The chemical problem at this site is how to cover a partly greasy helical surface while satisfying the charged side chains and backbone groups around it. The target was a TfoX C-terminal domain-containing protein from Planctomycetota, possibly just one domain of it, and the binder was a nanobody. All structures and binding effects here are model predictions, and experiments might show something different.

Target: MPDDCTPIAQLRNLGVACERDLNAVQIYTLGDIKELGIEKTFEVLMLGRIARGARHRNGGGTTFNAVYLYALYGAVHDIDWRAIPDVKKSRFKELTARMRKEHGS

Starting nanobody: QVQLVESGGGLVQAGGSLRLSCAASGITFSILSMGWYRQAPGKERELVAGIIVKYGVTYYADSVKGRFTISRDNAKNTVYLQMNSLKPEDTAVYYCAAILRRNPDPRYWGQGTQVTVSS

Structure prediction before any mutation:
């Protein structure tokens, strides 16, 4: 299990691109994600990408994609994002659908 | 309709400081972020700093981290850019920008304020 000082890119499911985007909004470590919470971290990540004009999310419409929330959950619990509990996947899909409506419509 | 009014630009020596202000008027609960961009002659407009209104989360271009600080006065819908340790490379027209929750493109822009940093 990684400790709270672990940088983003060293966490399961997350890499250097995610680290760059989270660092840009001053989220640097596993401890920062835990303190803010997975759902708020996800929303801040997505809003930060929009606000900074982050380039080339291919497909154009994949903002607030639930897979990123699965990845964050898995990073906190050290679980592959494909293997997170189904009840969590369902909750995250509902949450991201609501966020898309709030921020994208 | 959102309107943005910048102030605080001017001429300053290298190493000096300036504080920019941007007051927003209109429907402010719809603002996703407010921030600052700058454009030097012959260059593209670039991000300097911004703040995500919902969470108060700040973000900065790498070139200004540690020198510039963005803040927001929630009561006045005003953002400030404190610019310290200014360098000649910071010379540009600085534009206040707002991104709306329902229409993040296009951004809303102020008229701009000139910042000139002499060596």
């Amino acid at each position: 299990m990684p400790d709270d000082c672990t940088p983003i890119a060293q966490l399961r499911n997350l890499g250097v691109a995610c680290e760059r985007d989270l660092n840009a909004v001053q989220i640097y470590t596993l401890g920062d994600i835990k303190e803010l919470g997975i759902e708020k971290t996800f929303e801040v990540l997505m809003l930060g990408r929009i606000a900074r004009g982050a380039r080339h999310r291919n497909g154009g419409g994949t903002t607030f994609n639930a897979v990123y929330l699965y990845a964050l959950y898995g990073a906190v619990h050290d679980i592959d994002w494909r293997a997170i509990p189904d009840v969590k996947k369902s909750r995250f899909k509902e949450l991201t659908a609501r966020m898309r409506k709030e921020h994208g419509s | 309709q959102v309107q943005l009014v910048e102030s605080g630009g001017g001429l300053v020596q290298a190493g000096g400081s300036l504080r920019l202000s941007c007051a927003a008027s209109g429907i402010t609960f719809s603002i996703l972020s407010m921030g600052w961009y700058r454009q030097a002659p012959g260059k593209e407009r670039e991000l300097v700093a911004g703040i995500i209104v919902k969470y108060g989360v700040t973000y900065y271009a790498d070139s200004v981290k540690g020198r510039f600080t963005i803040s927001r006065d929630n009561a006045k819908n005003t953002v400030y850019l404190q610019m310290n340790s200014l360098k000649p490379e910071d010379t540009a027209v600085y534009y206040c920008a707002a991104i709306l929750r329902r229409n993040p493109d296009p951004r809303y822009w102020g008229q701009g304020t000139q910042v000139t940093v002499s060596s």

Numbering runs sequentially along each chain and follows no antibody scheme. At the outset, the binder's Leu32 and Ile52 lay against the target's Leu47. The rest of CDR2 reached along the same helix, from target Lys40 to Arg52, while CDR3 met target Ile50, Ala51 and Glu102. Each step mutated the current lead and was compared with it.

With Arg102Lys in CDR3, the complex seemed just as tightly bound in the prediction. The arginine had only grazed the target's His103, whereas the lysine hydrogen-bonded to the backbone of target Lys101. The charge was conserved, and an exposed hydrogen bond may gain little over one to water. The starting design remained the current lead.

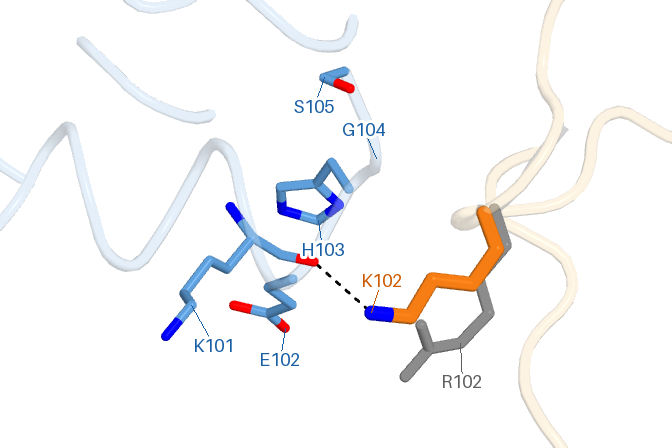
Arg102Lys near target Lys101 through Ser105, with the old side chain in gray, the new one in orange and target residues in blue. Each close-up shows one of several predicted models, with close polar atoms joined by dashes; some don't hold up in repeat predictions, and the text doesn't count them.

The model's output for Tyr59Ser was greatly impaired binding. This CDR2 tyrosine had rested against the target's Ala51 and Arg52, and with serine there was no reliable docking arrangement. A broad ring can cover both a methyl group and the flank of an arginine, which serine is presumably too short to do.

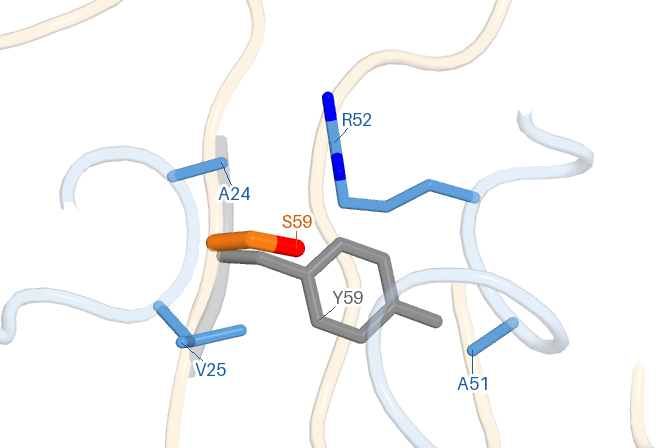
Tyr59Ser laid onto the earlier pose, with target Ala24, Val25, Ala51 and Arg52.

The predicted effect of Ser33Met, in CDR1, was strongly detrimental. Serine had made only glancing contact with target Ala51, and the methionine variant could not be placed with confidence. A light contact need not mean spare room, and the longer side chain may have crowded the helix.

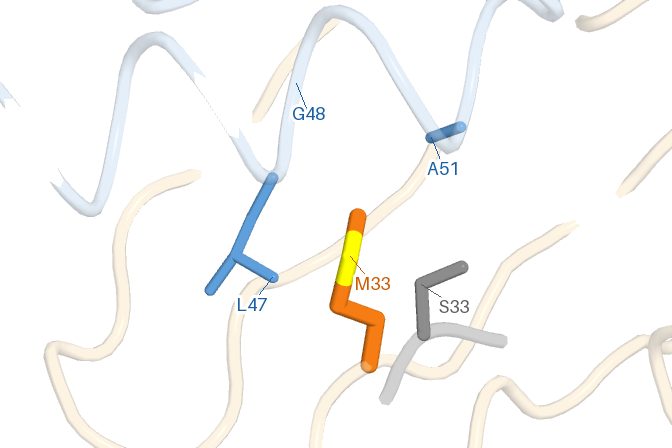
Ser33Met beside target Leu47, Gly48 and Ala51.

With Ser33Ile, the modelled complex seemed far more loosely bound. Again, the light touch on target Ala51 gave way to an uncertain pose. Since flexible methionine and branched isoleucine fared alike, the likely trouble was added hydrophobic bulk, although loss of the serine hydroxyl could also have mattered.

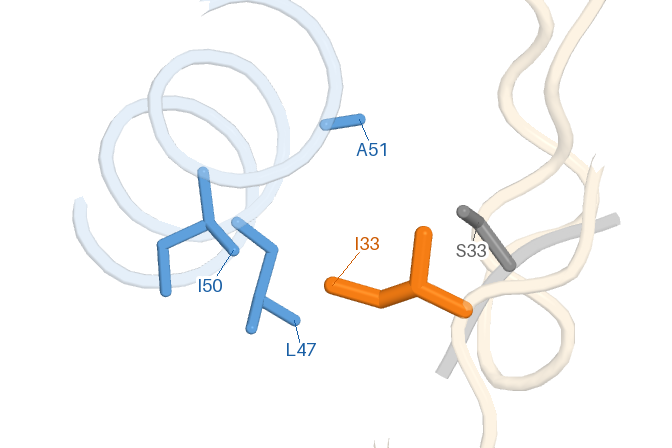
Ser33Ile beside target Leu47, Ile50 and Ala51.

For Arg107Gln in CDR3, the model indicated impaired binding. Arginine had hydrogen-bonded to the backbone of target Ile50 and Ala51. Glutamine held no lasting contact, and new packing of binder Arg102 on target Gly104 did not make up for it. Carbonyls at the end of a helix suit a long, positively charged donor, and glutamine is shorter and neutral.

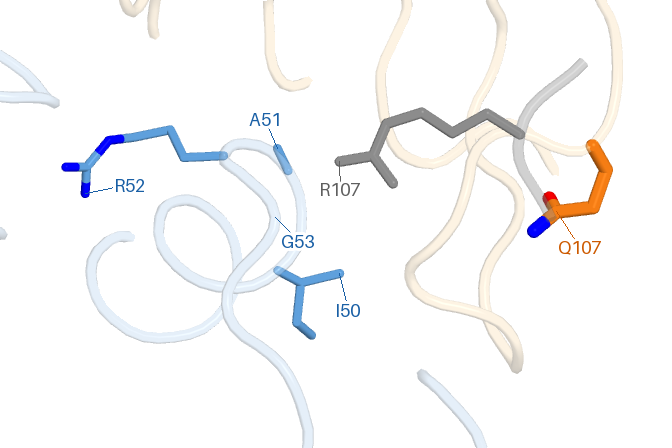
Arg107Gln with target Ile50, Ala51, Arg52 and Gly53.

The effect of Tyr59Gly on predicted binding was severely detrimental. Removing the side chain that had covered target Ala51 and Arg52 left no dependable pose. Glycine also loosens the backbone, but the similar result with serine pointed to the missing ring.

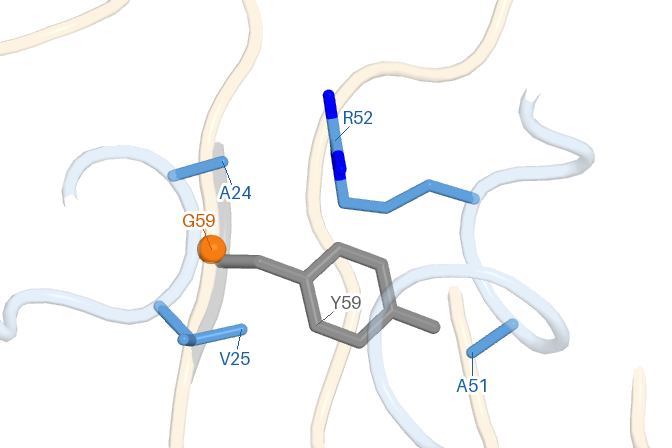
Tyr59Gly superimposed on the earlier pose, near target Ala24, Val25, Ala51 and Arg52.

With Ile52Gly in CDR2, the complex was predicted to be much more loosely bound. Isoleucine had packed against the target's Leu47, and without it the model could not settle on a placement. The mutation probably opened a hole in the hydrophobic contact and may also have made the loop floppier.

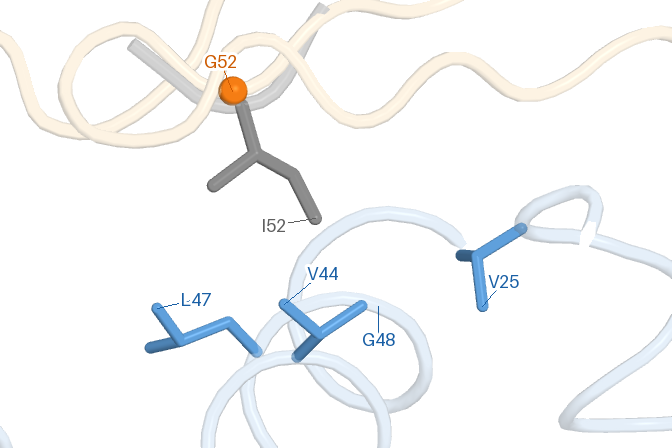
Ile52Gly laid onto the earlier pose, with target Val25, Val44, Leu47 and Gly48.

The model's output for Arg107Phe was sharply impaired binding. The ring packed on target Ile50 but could not replace the arginine's backbone hydrogen bonds. Elsewhere, binder Leu32, Ile52 and Tyr59 picked up target His103, Val44 and Val25, respectively. However, binder Lys54 lost its packing on target Glu43 and its salt bridge to Glu102, and Tyr59 came off target Arg52. Taken with the glutamine result, this suggested that position 107 needed a donor able to reach the backbone.

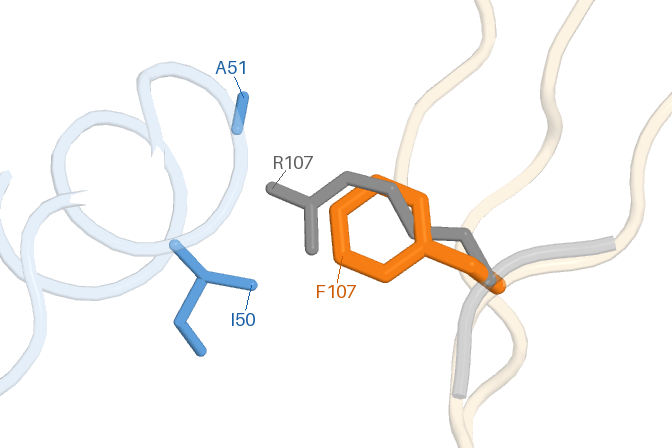
Arg107Phe near target Ile50 and Ala51, with the old binder laid onto the new pose.

The predicted effect of Arg101Asn, in CDR3, was strongly favorable. Arginine had packed on target Glu102 and formed a salt bridge with it. Asparagine instead lay against target His103 and hydrogen-bonded to it. Binder Arg102 also gained a backbone-to-backbone hydrogen bond with His103, and binder Leu32 reached target Ile50. The compact amide may have let the target's C-terminal tail settle closer to CDR3, outweighing an exposed ion pair. This variant became the current lead.

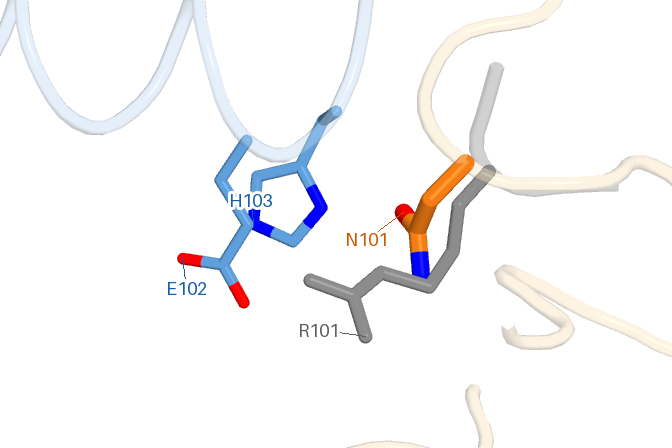
Arg101Asn with target Glu102 and His103.

With Pro106Gln added in CDR3, the modelled complex seemed more tightly bound. Neither proline nor glutamine kept a steady contact with the target, so direct interactions did not explain it. Nearby, though, binder Pro104 packed on target Ile50 and binder Arg107 hydrogen-bonded to the Ile50 backbone, recovering contacts seen in the starting design. Releasing the proline's backbone constraint may have helped the loop seat itself. The current lead now carried Arg101Asn/Pro106Gln.

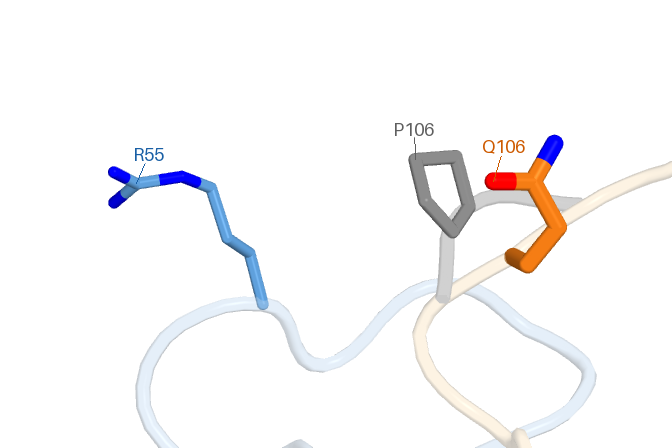
Pro106Gln shown with target Arg55.

For Tyr55Phe in CDR2, the model gave greatly impaired binding. Phenylalanine still touched target Lys40, Glu43, Val44 and Leu47, but the tyrosine's hydrogen bond to Glu43 was gone. The pose shifted, binder Ile99 and Pro104 left target Ile50, and the backbone bond between binder Arg102 and target His103 disappeared. Only a hydroxyl had been removed, which suggested that its bond to the carboxylate helped fix the orientation of the whole nanobody.

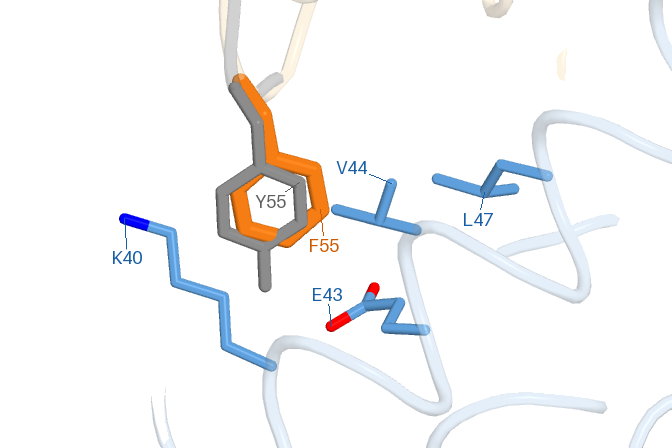
Tyr55Phe against target Lys40, Glu43, Val44 and Leu47.

The effect of Leu32Gly on computed binding was highly detrimental. This CDR1 leucine had spanned target Leu47 and Ile50, and the glycine variant gave no trustworthy pose. As at binder position 52, stripping away an aliphatic side chain probably left the helix's greasy face poorly covered.

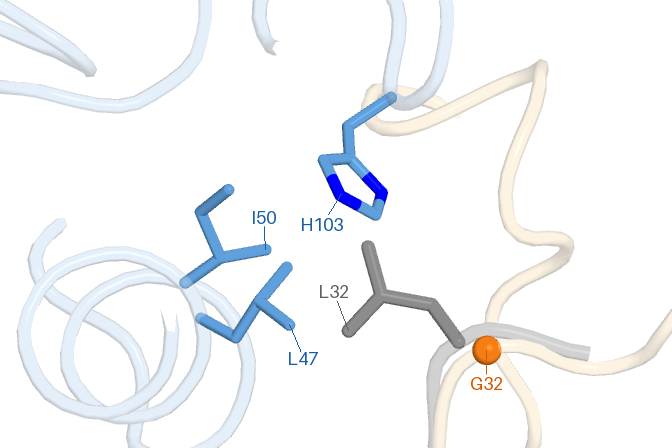
Leu32Gly superimposed on the earlier pose, with target Leu47, Ile50 and His103.

With Asn101Leu, the predicted complex seemed far more loosely bound. Leucine kept the packing on target His103 but could not hydrogen-bond to it. Binder Ile99 moved from target Ile50 to Ala51, binder Leu32 also lost Ile50, and binder Lys54 lost its salt bridge to target Glu102. Leucine roughly resembles asparagine in shape, so the polar amide was probably what mattered.

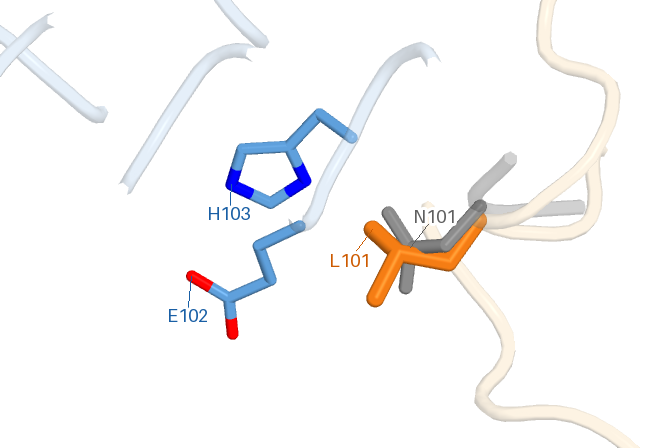
Asn101Leu with target Glu102 and His103.

The model's output for Tyr59Thr was badly impaired binding. The ring's contacts with target Ala51 and Arg52 gave way to a complex with no well-defined arrangement. Threonine offers a methyl group beyond serine, but apparently still lacked the reach and flat surface of tyrosine.

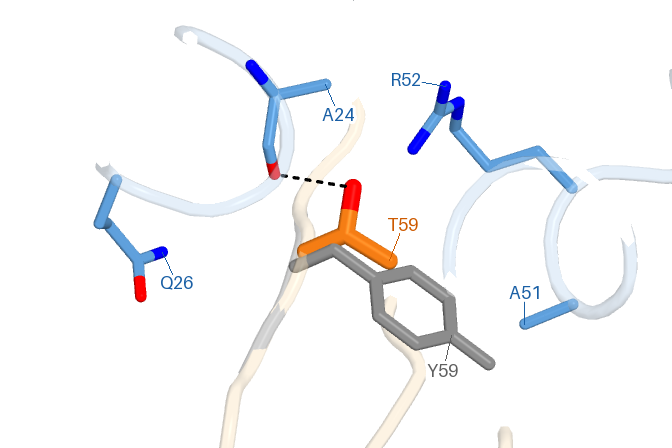
Tyr59Thr near target Ala24, Gln26, Ala51 and Arg52.

The predicted effect of Asn101Ile was strongly detrimental. Isoleucine packed on both target Glu102 and His103, yet the hydrogen bond to His103 was lost. So were binder Arg102's backbone bond to His103, binder Ile99's packing on target Ile50, and a hydrogen bond that the current lead made between binder Thr58 and target Gln26. As with leucine, hydrophobic contact seemed a poor substitute for the amide.

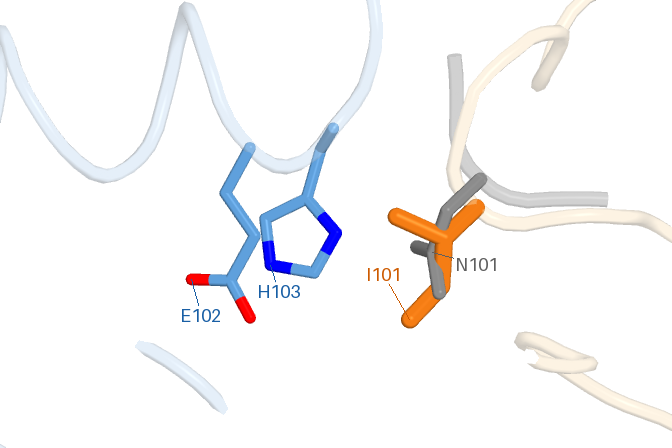
Asn101Ile with target Glu102 and His103.

With Tyr59Trp, the complex seemed much more loosely bound in the model. The pose shifted, and in place of target Ala51 and Arg52 the indole met target Val25, Gln26, Leu36, Lys40 and Val44. Binder Leu32 lost target Ile50, while binder Lys54 lost its packing on target Glu43 and its salt bridge to Glu102. The larger ring apparently could not fit tyrosine's place, so this position seemed to need a particular size and shape.

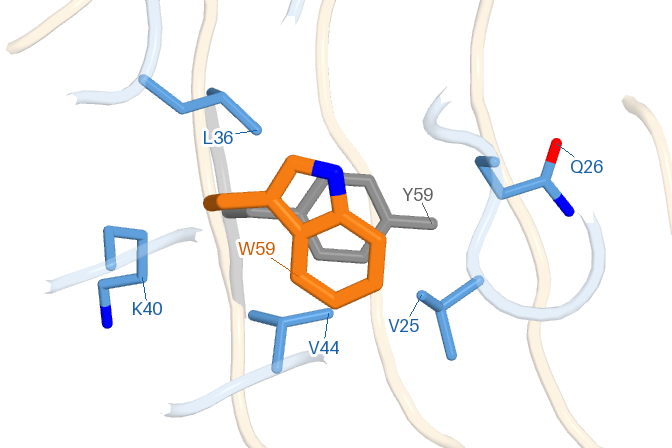
Tyr59Trp with target Val25, Gln26, Leu36, Lys40 and Val44, the old binder laid onto the new pose.

The best design overall was Arg101Asn/Pro106Gln, with a confidently modelled interface and far better predicted binding than the start.

Final nanobody: QVQLVESGGGLVQAGGSLRLSCAASGITFSILSMGWYRQAPGKERELVAGIIVKYGVTYYADSVKGRFTISRDNAKNTVYLQMNSLKPEDTAVYYCAAILNRNPDQRYWGQGTQVTVSS

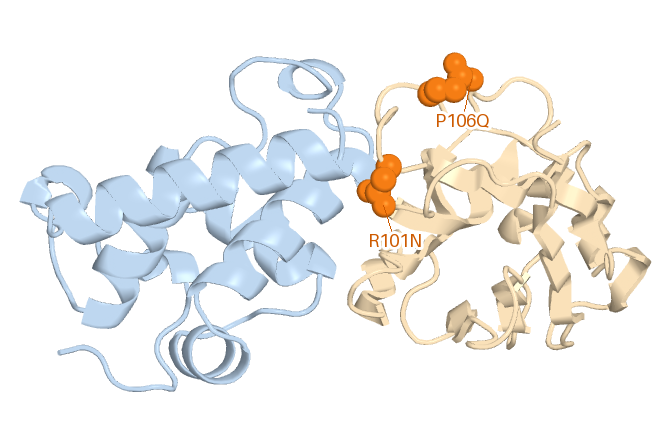
The whole final complex, with the target in pale blue, the binder in pale orange and the side chains of Arg101Asn/Pro106Gln as orange spheres.

For this target, the predictions favored hydrophobic coverage of the helix, held in register by well-placed polar groups. The coverage came from the binder's aliphatic Leu32 and Ile52 on target Leu47, with Leu32 also reaching Ile50, and from binder Tyr59 on target Ala51 and Arg52. The favored polar anchors were binder Tyr55 with its hydroxyl on target Glu43, binder Arg107 on the backbone of target Ile50 and Ala51, and a compact amide at binder position 101 against target His103. Binder Lys54 bridged target Glu43 and Glu102, although it was never mutated to test its importance. In CDR3, glutamine was preferred to proline at 106, probably for indirect reasons, and either arginine or lysine served at 102.

The predictions argued against glycine at binder positions 32 and 52, larger hydrophobic side chains in place of Ser33, and either small residues or tryptophan at 59. They also disfavored glutamine at 107 and purely hydrophobic replacements for the hydrogen-bonding groups at 55, 101 and 107, even when the new side chain still packed against the target.